Editing a nanobody against hydroxyisourate hydrolase

A protein surface built from beta strands can place small hydrophobic side chains right beside charged ones. A binder has to cover the former without stripping water from the latter and leaving them unpaired. This site on hydroxyisourate hydrolase from Actinomycetes posed that problem for a 113-residue nanobody.

The target, possibly one domain of the protein: MVLSVEVVDCSFGMAAADVGVVLTRQVGLRWRELASGRTGTDGRLAIWTEPTIDAGIYQLAVDLDGYYSILGAVPLHPRAVVEFRVADPDADLHLPLMVTSNSYLSYRGCG

The starting nanobody: QVQLQESGGGLVQPGGSLRLSCAASGTLSISPYMGWYRQAPGKERELVASILGVDRLDYAESVEGRFTISRDNVKNTLYLQMNSLKPEDTAMYYCRDIFRDSWGQGTQVTVSS

Backbone model:
Amino acid sequence: MVLSVEVVDCSFGMAAADVGVVLTRQVGLRWRELASGRTGTDGRLAIWTEPTIDAGIYQLAVDLDGYYSILGAVPLHPRAVVEFRVADPDADLHLPLMVTSNSYLSYRGCG
Amino acid sequence: QVQLQESGGGLVQPGGSLRLSCAASGTLSISPYMGWYRQAPGKERELVASILGVDRLDYAESVEGRFTISRDNVKNTLYLQMNSLKPEDTAMYYCRDIFRDSWGQGTQVTVSS
């Protein structure tokens, strides 16, 4: 599976570049880091997991403090955390995150 | 920005204990996504232990039950308590803020009989 993440700064209608992202997976009563990375200049990060991502419950964490500190702002949410289910580990998944300094919106995108 | 500095490494006999510290400085506090990594000579850097947000800990199988990761938010410091040390634990140990991809310089741990 390829998990693609996109972060868009909706205050200016532009890609949020160089934003820290961590993907974790629930394993029993514990959580494991599966991947981490930073968005590119297009605000995107593609995460390829080896071995194959299993069905299960995941969290995507996005570092808004880090991003907005470069812009000289203090965001309402220090980070965005999106818990989501992977039901079909063979299907690609696209997770856009639209952010402002006071809000974020997560949904399943086409991608 | 966060800057990280490890300390507390040294030479210890098998079965001994060490406590590593990772002091953070800069304009931001350490993130909730922090980890300890180690690299033995000729080997790849590997995860030892991590804090993955609030109350979520992950340990490498080789250290589980022997090592404990913790943090002190007042001191802005990450810790690794290492007990029952074995020669295979010999490595350079690094602190990382995963969100910011910031690494410390490392502290050497040597377990030798």

All structures and outcomes described here were computed predictions, unverified by measurement. Residues are numbered sequentially along each chain, not by an antibody scheme. Every edit was made in the nanobody, on the best design so far, and only predicted improvements were kept.

Round 1 tried Y33I in CDR1, the first binding loop, where Tyr33 rested on the target's Val22 and Ala61. The prediction was a far worse binder. No reliable binding position emerged, suggesting that isoleucine could not replace the broad ring over these small side chains.

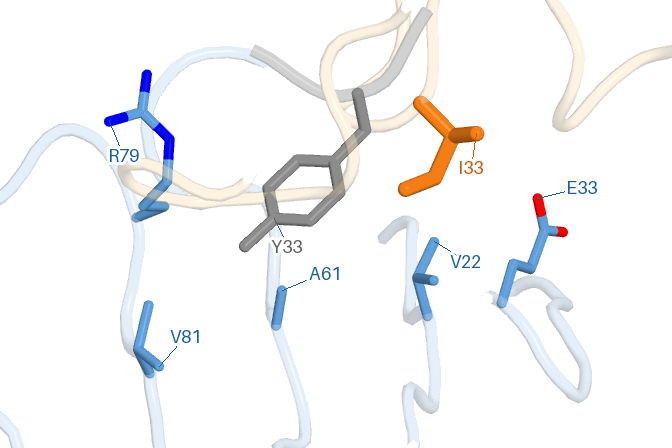
Y33I near target Val22 and Ala61, with the old side chain gray, the new one orange and target residues blue. Only one of the repeated predictions is pictured each time, with dashes for its possible hydrogen bonds; the text counts only contacts that most of the models share.

Round 2 made L52K in CDR2, where Leu52 lay against target Thr24, Arg32 and Glu33. The substitution was predicted to reduce affinity sharply. The nanobody could not be placed with confidence, perhaps because lysine brought positive charge close to the target's Arg32.

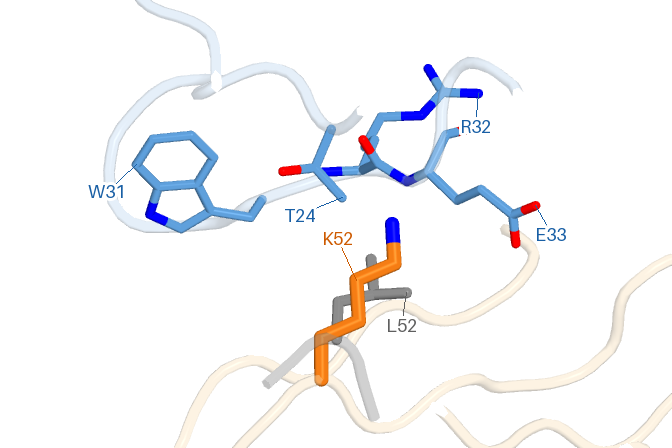
L52K overlaid on the earlier design's pose, with target Thr24, Trp31, Arg32 and Glu33.

Round 3 tested Y59F at a CDR2 tyrosine with no steady target contact. The computed verdict was roughly neutral for binding. Phe59 only grazed the target's Arg30, so the missing hydroxyl probably mattered little.

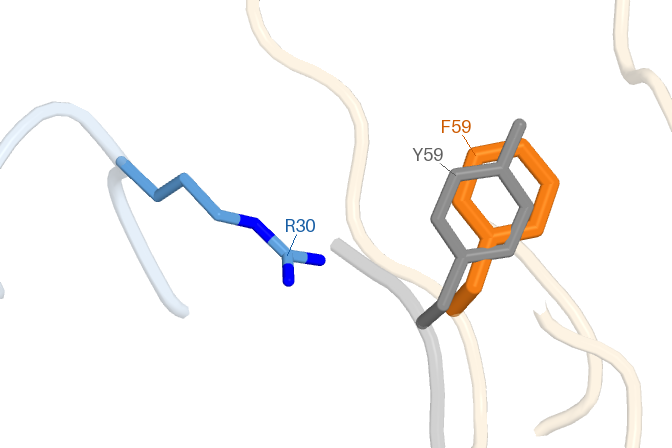
Y59F beside target Arg30.

Round 4 introduced I98L in CDR3, where Ile98 just brushed target Val22, Glu33 and Ser36. The variant was expected to bind better than the starting design, and the edit was carried forward. Leu98 packed against target Val22 and Glu33, so moving the side chain's branch outward may have improved the fit. The nanobody's Tyr37 and Ser50 gained hydrogen bonds to that glutamate, and its Leu52 reached target Trp31. In exchange, nanobody Leu28 and Phe99 left target Ser69 and Arg79 respectively, and nanobody Arg100 lost its salt bridge to target Asp63.

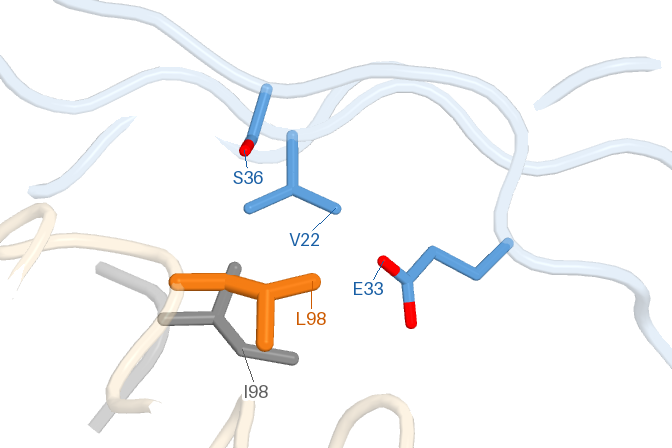
I98L with target Val22, Glu33 and Ser36.

Round 5 made R56Q in CDR2, where Arg56 leaned on the target's Trp31. Predicted binding was about unchanged. Gln56 kept that contact, and nanobody Phe99 regained target Arg79. Lying against the tryptophan apparently did not require a charge.

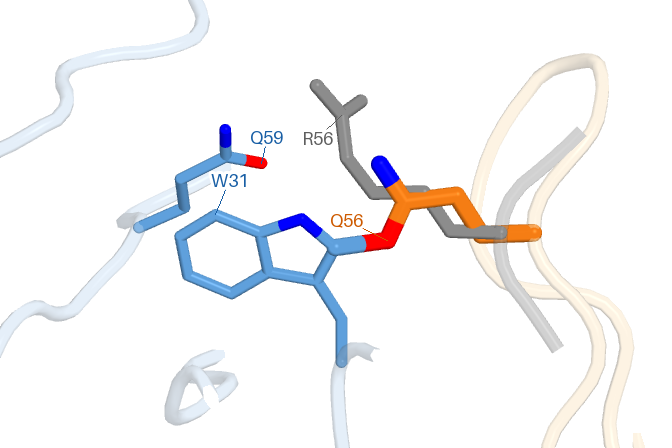
R56Q with target Trp31 and Gln59.

Round 6 tried R96Q in CDR3, where Arg96 was hydrogen-bonded to target Ser36. The substitution lowered modelled affinity. Gln96 held no steady contact, plausibly because it was too short to bridge the gap.

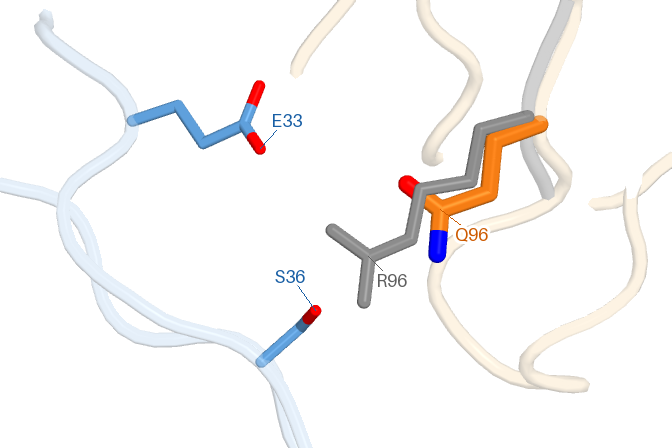
R96Q near target Glu33 and Ser36.

Round 7 tested D58N in CDR2. Asp58 touched target Trp31 and Arg32 and hydrogen-bonded to the backbone of target Glu33. The edit was computed to be strongly destabilizing for binding. Asn58 bonded to the backbone of target Trp31 instead. At target Glu33, a salt bridge from nanobody Arg96 appeared and the bond from Ser50 vanished, while nanobody Leu52 left the tryptophan. Since asparagine is nearly the same size, the lost charge or altered hydrogen bonding was the likely cause.

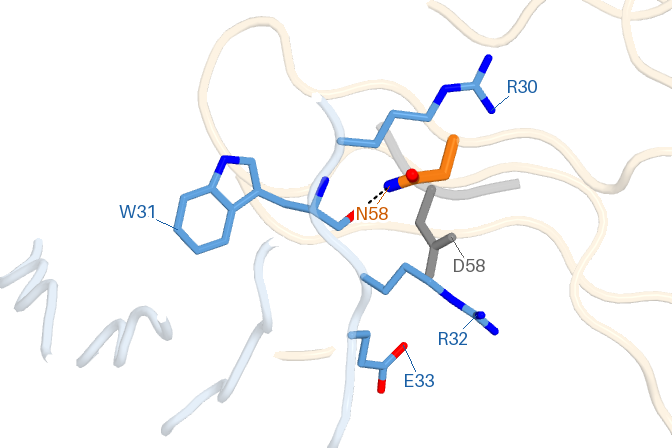
D58N alongside target Arg30, Trp31, Arg32 and Glu33.

Round 8 introduced L52F, at a leucine then touching target Thr24, Trp31, Arg32 and Glu33. Binding was expected to fall far short of the best design so far. No dependable complex was found. With lysine also disfavored, the position seemed to need leucine's size and shape as well as its hydrophobicity.

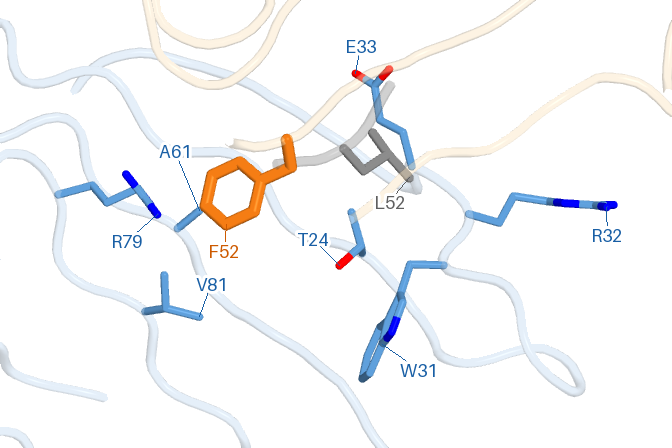
L52F among target residues including Thr24, Trp31, Arg32 and Glu33.

Round 9 made Y33V, replacing the ring over target Val22 and Ala61. The result was a much weaker predicted binder. Its placement was uncertain, as with isoleucine, and both beta-branched side chains probably lacked tyrosine's reach and flat face.

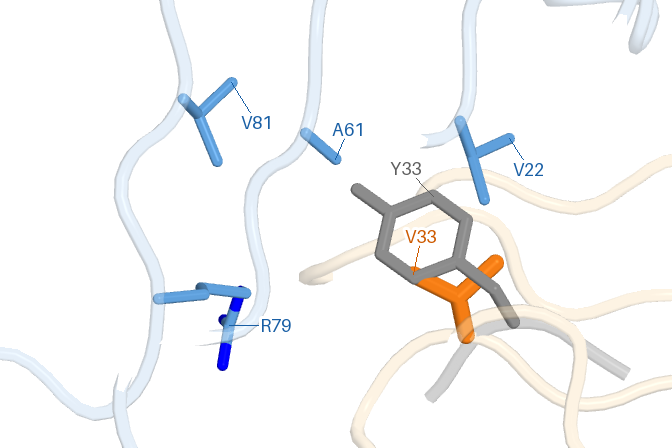
Y33V with target Val22, Ala61, Arg79 and Val81.

Round 10 tried R96I at the arginine bonded to target Ser36. The substitution greatly reduced predicted affinity. No convincing binding position remained. Isoleucine's side chain cannot hydrogen-bond, and it may have suited this polar spot even less than glutamine did.

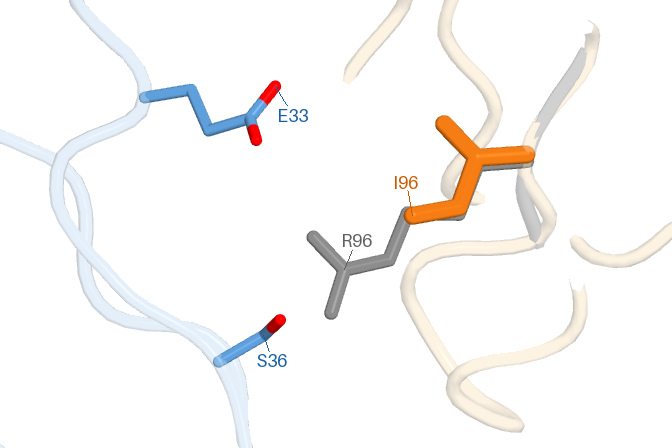
R96I overlaid on the earlier design's pose, with target Glu33 and Ser36.

Round 11 tested F99Y in CDR3. Phe99 nestled against target Gly20, Val22, Ala61, Val62 and Asp63, and its backbone hydrogen-bonded to target Arg38. The computed effect on binding was severely destabilizing. The complex could not be modelled confidently, perhaps because the added hydroxyl was hard to fit or bury in this largely nonpolar patch.

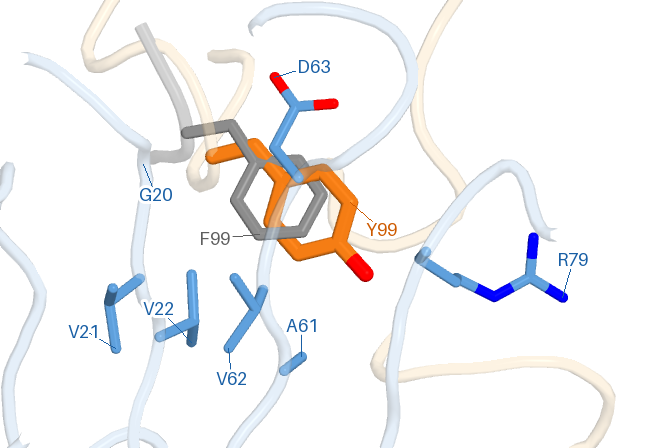
F99Y with target residues including Gly20, Val22, Ala61 and Asp63.

Round 12 introduced R96S, again at the partner of target Ser36. The variant was expected to bind less well than the best design so far. Ser96 made no lasting contact, suggesting that polarity was not enough without arginine's length or charge.

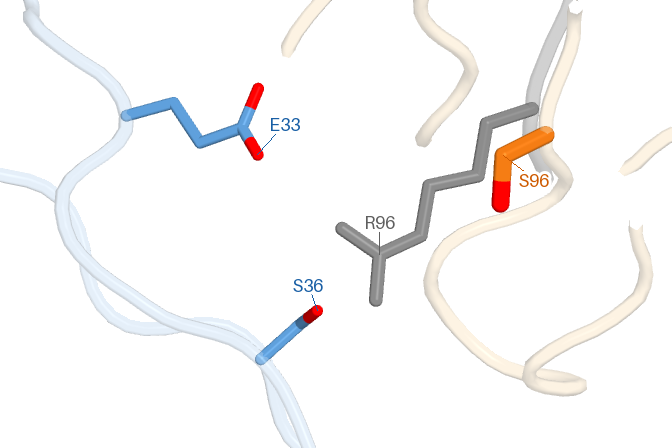
R96S near target Glu33 and Ser36.

Round 13 made P32A in CDR1, where Pro32 sat against the target's Arg79. The prediction was a better binder, and the edit was carried forward with I98L. Ala32 kept the contact. Nanobody Leu52 moved from target Thr24 and Trp31 onto the same arginine, and target Glu33 gained a salt bridge to nanobody Arg96 while losing its bond to nanobody Ser50. Removing proline's backbone constraint may have let the loops settle differently.

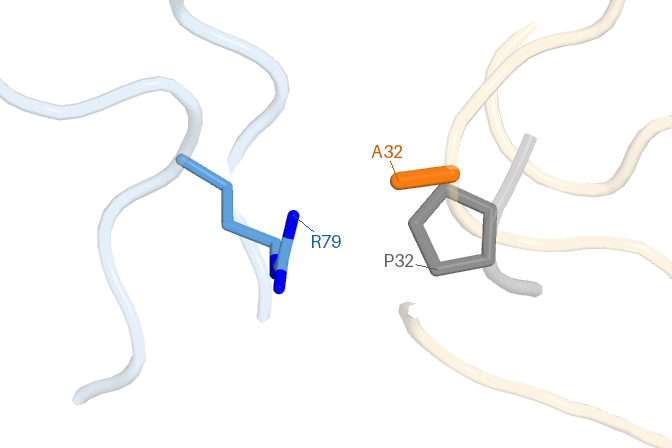
P32A beside target Arg79.

Round 14 tried F99Y on this new background, where Phe99 still covered the patch around target Val22 and Ala61. The substitution reduced predicted affinity. Tyr99 kept phenylalanine's contacts and nanobody Arg56 gained a hydrogen bond to target Thr24, but nanobody Ala32 and Asp58 parted from target Arg79 and Trp31 respectively. The penalty was milder than before, though housing the hydroxyl seemed to cost packing elsewhere.

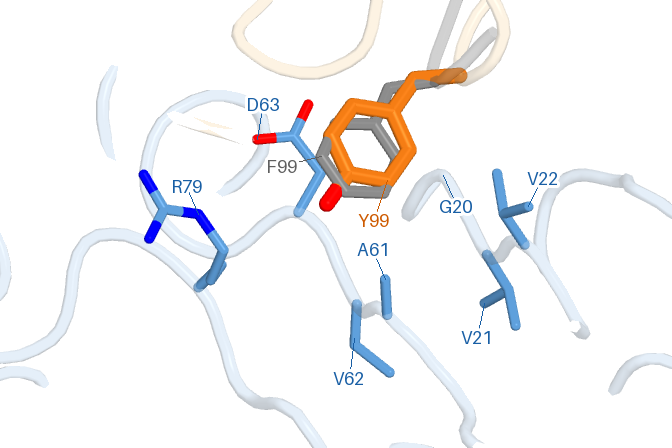
F99Y with target residues including Val22, Ala61, Asp63 and Arg79.

Round 15 tested L28G in CDR1, where Leu28 no longer had a steady target contact. The edit was computed to destabilize binding. Gly28 had no contact either, yet nanobody Leu52 shifted from target Arg79 to Thr24 and Glu33. Nanobody Asp58 traded target Trp31 for a hydrogen bond to that glutamate's backbone, and nanobody Arg96 lost its salt bridge. Glycine may have loosened the loop and disturbed the interface indirectly.

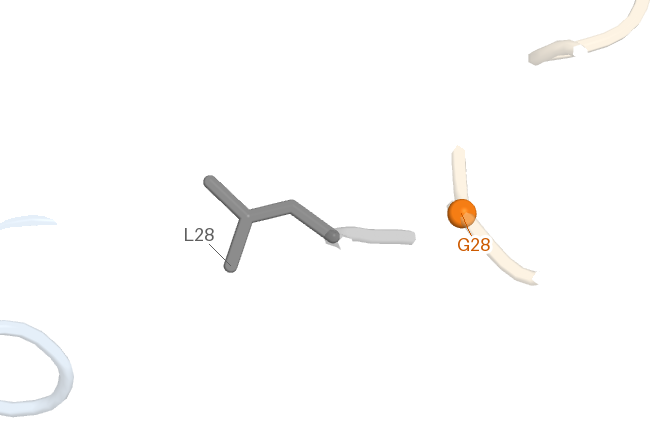
L28G, with no target residue close enough to draw.

Round 16 introduced V54G at a CDR2 valine without a steady partner on the target. The variant was expected to bind about as well as the best design so far. Gly54 also stayed clear, so this side chain probably contributed little.

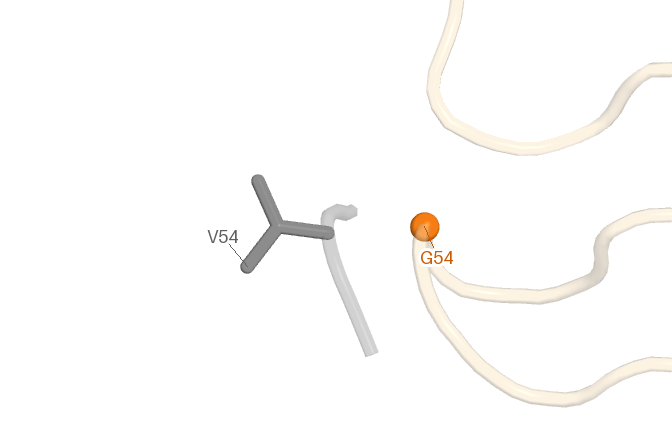
V54G, with no target residue close enough to draw.

Round 17 made D58L, where Asp58 now rested on target Trp31. The model gave a far worse binder. Leu58 packed against target Trp31 and Arg32, while nanobody Leu52 lost target Arg79. Both asparagine and leucine removed a negative charge near the target's Arg30 and Arg32, which could explain both results, although no salt bridge from the aspartate was seen.

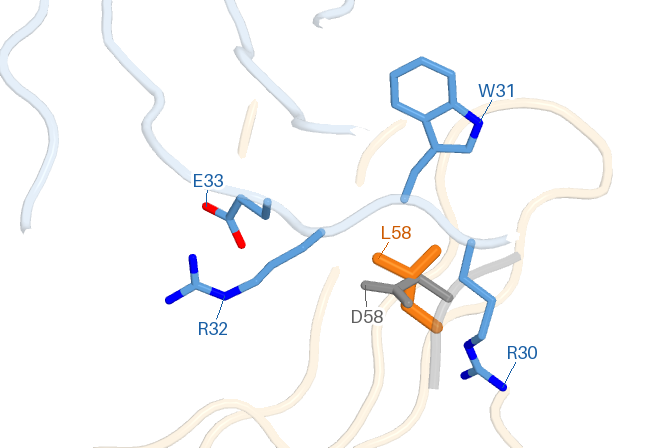
D58L alongside target Arg30, Trp31, Arg32 and Glu33.

Round 18 tried R56Y. Here Arg56 both lay on target Trp31 and hydrogen-bonded to target Gln59. The substitution weakened computed affinity. Tyr56 kept only the tryptophan contact. Since glutamine had been tolerated earlier, a flexible polar chain may have suited this place better than a rigid ring.

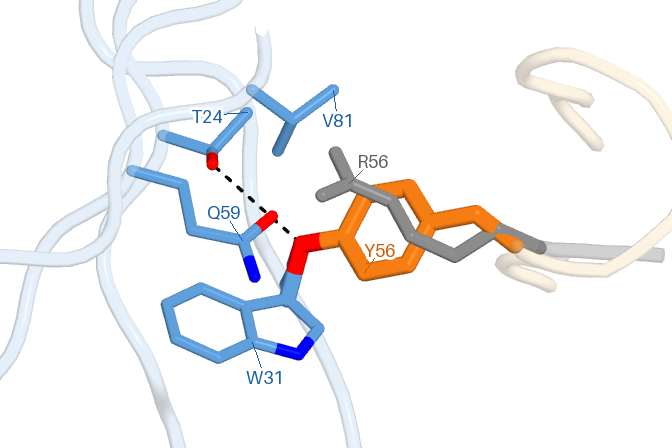
R56Y with target Thr24, Trp31, Gln59 and Val81.

Round 19 tested L98R, where Leu98 pressed on target Val22. The edit was predicted to destabilize binding greatly. No trustworthy complex emerged, probably because a long, charged side chain was a poor match for the valine's nonpolar surface.

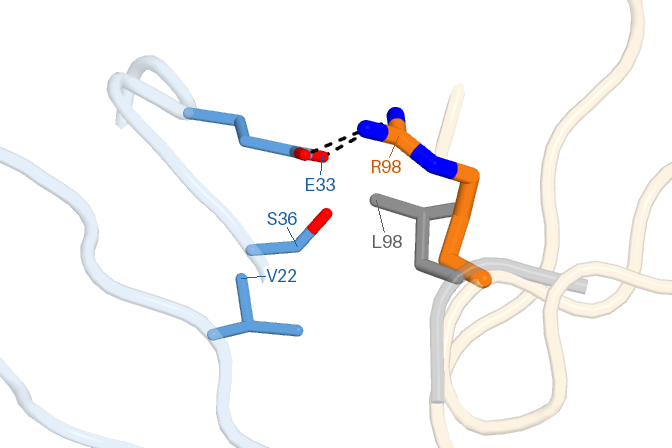
L98R with target Val22, Glu33 and Ser36.

The best design overall carried I98L and P32A. It was predicted to bind far better than the start, with moderate confidence in its modelled interface.

Its sequence: QVQLQESGGGLVQPGGSLRLSCAASGTLSISAYMGWYRQAPGKERELVASILGVDRLDYAESVEGRFTISRDNVKNTLYLQMNSLKPEDTAMYYCRDLFRDSWGQGTQVTVSS

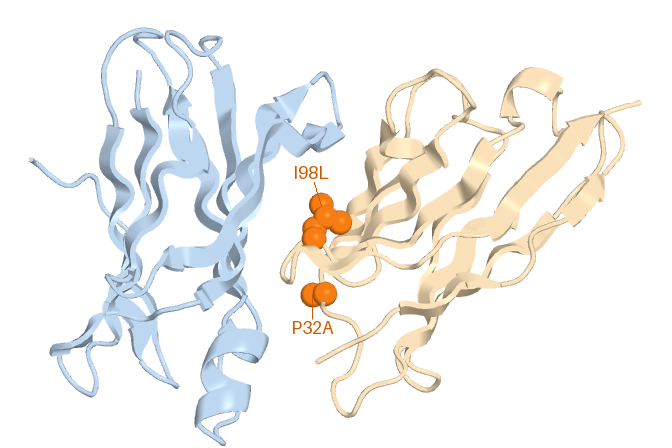
The final complex, with the target pale blue, the nanobody pale orange and the side chains from P32A and I98L as orange spheres.

The predictions favored a binder that covered the target's Val22 and Ala61 patch with closely fitted side chains: tyrosine at 33, leucine at 98 and phenylalanine at 99. Next to these, they favored alanine at 32 and leucine at 52 against target Arg79.

Around that center, they favored polar side chains with the reach and charge to match the target. Nanobody Arg96 met target Glu33 and Ser36, while nanobody Asp58 and a flexible polar residue at 56 lay on target Trp31. The framework's Tyr37 and Glu64 paired with target Glu33 and Arg30 respectively, though neither was edited. In the nanobody, the predictions argued against beta-branched replacements at 33, positive charge at 52 or 98, rings at 52 or 56, a hydroxyl at 99, shorter side chains at 96, loss of the charge at 58, and glycine at 28.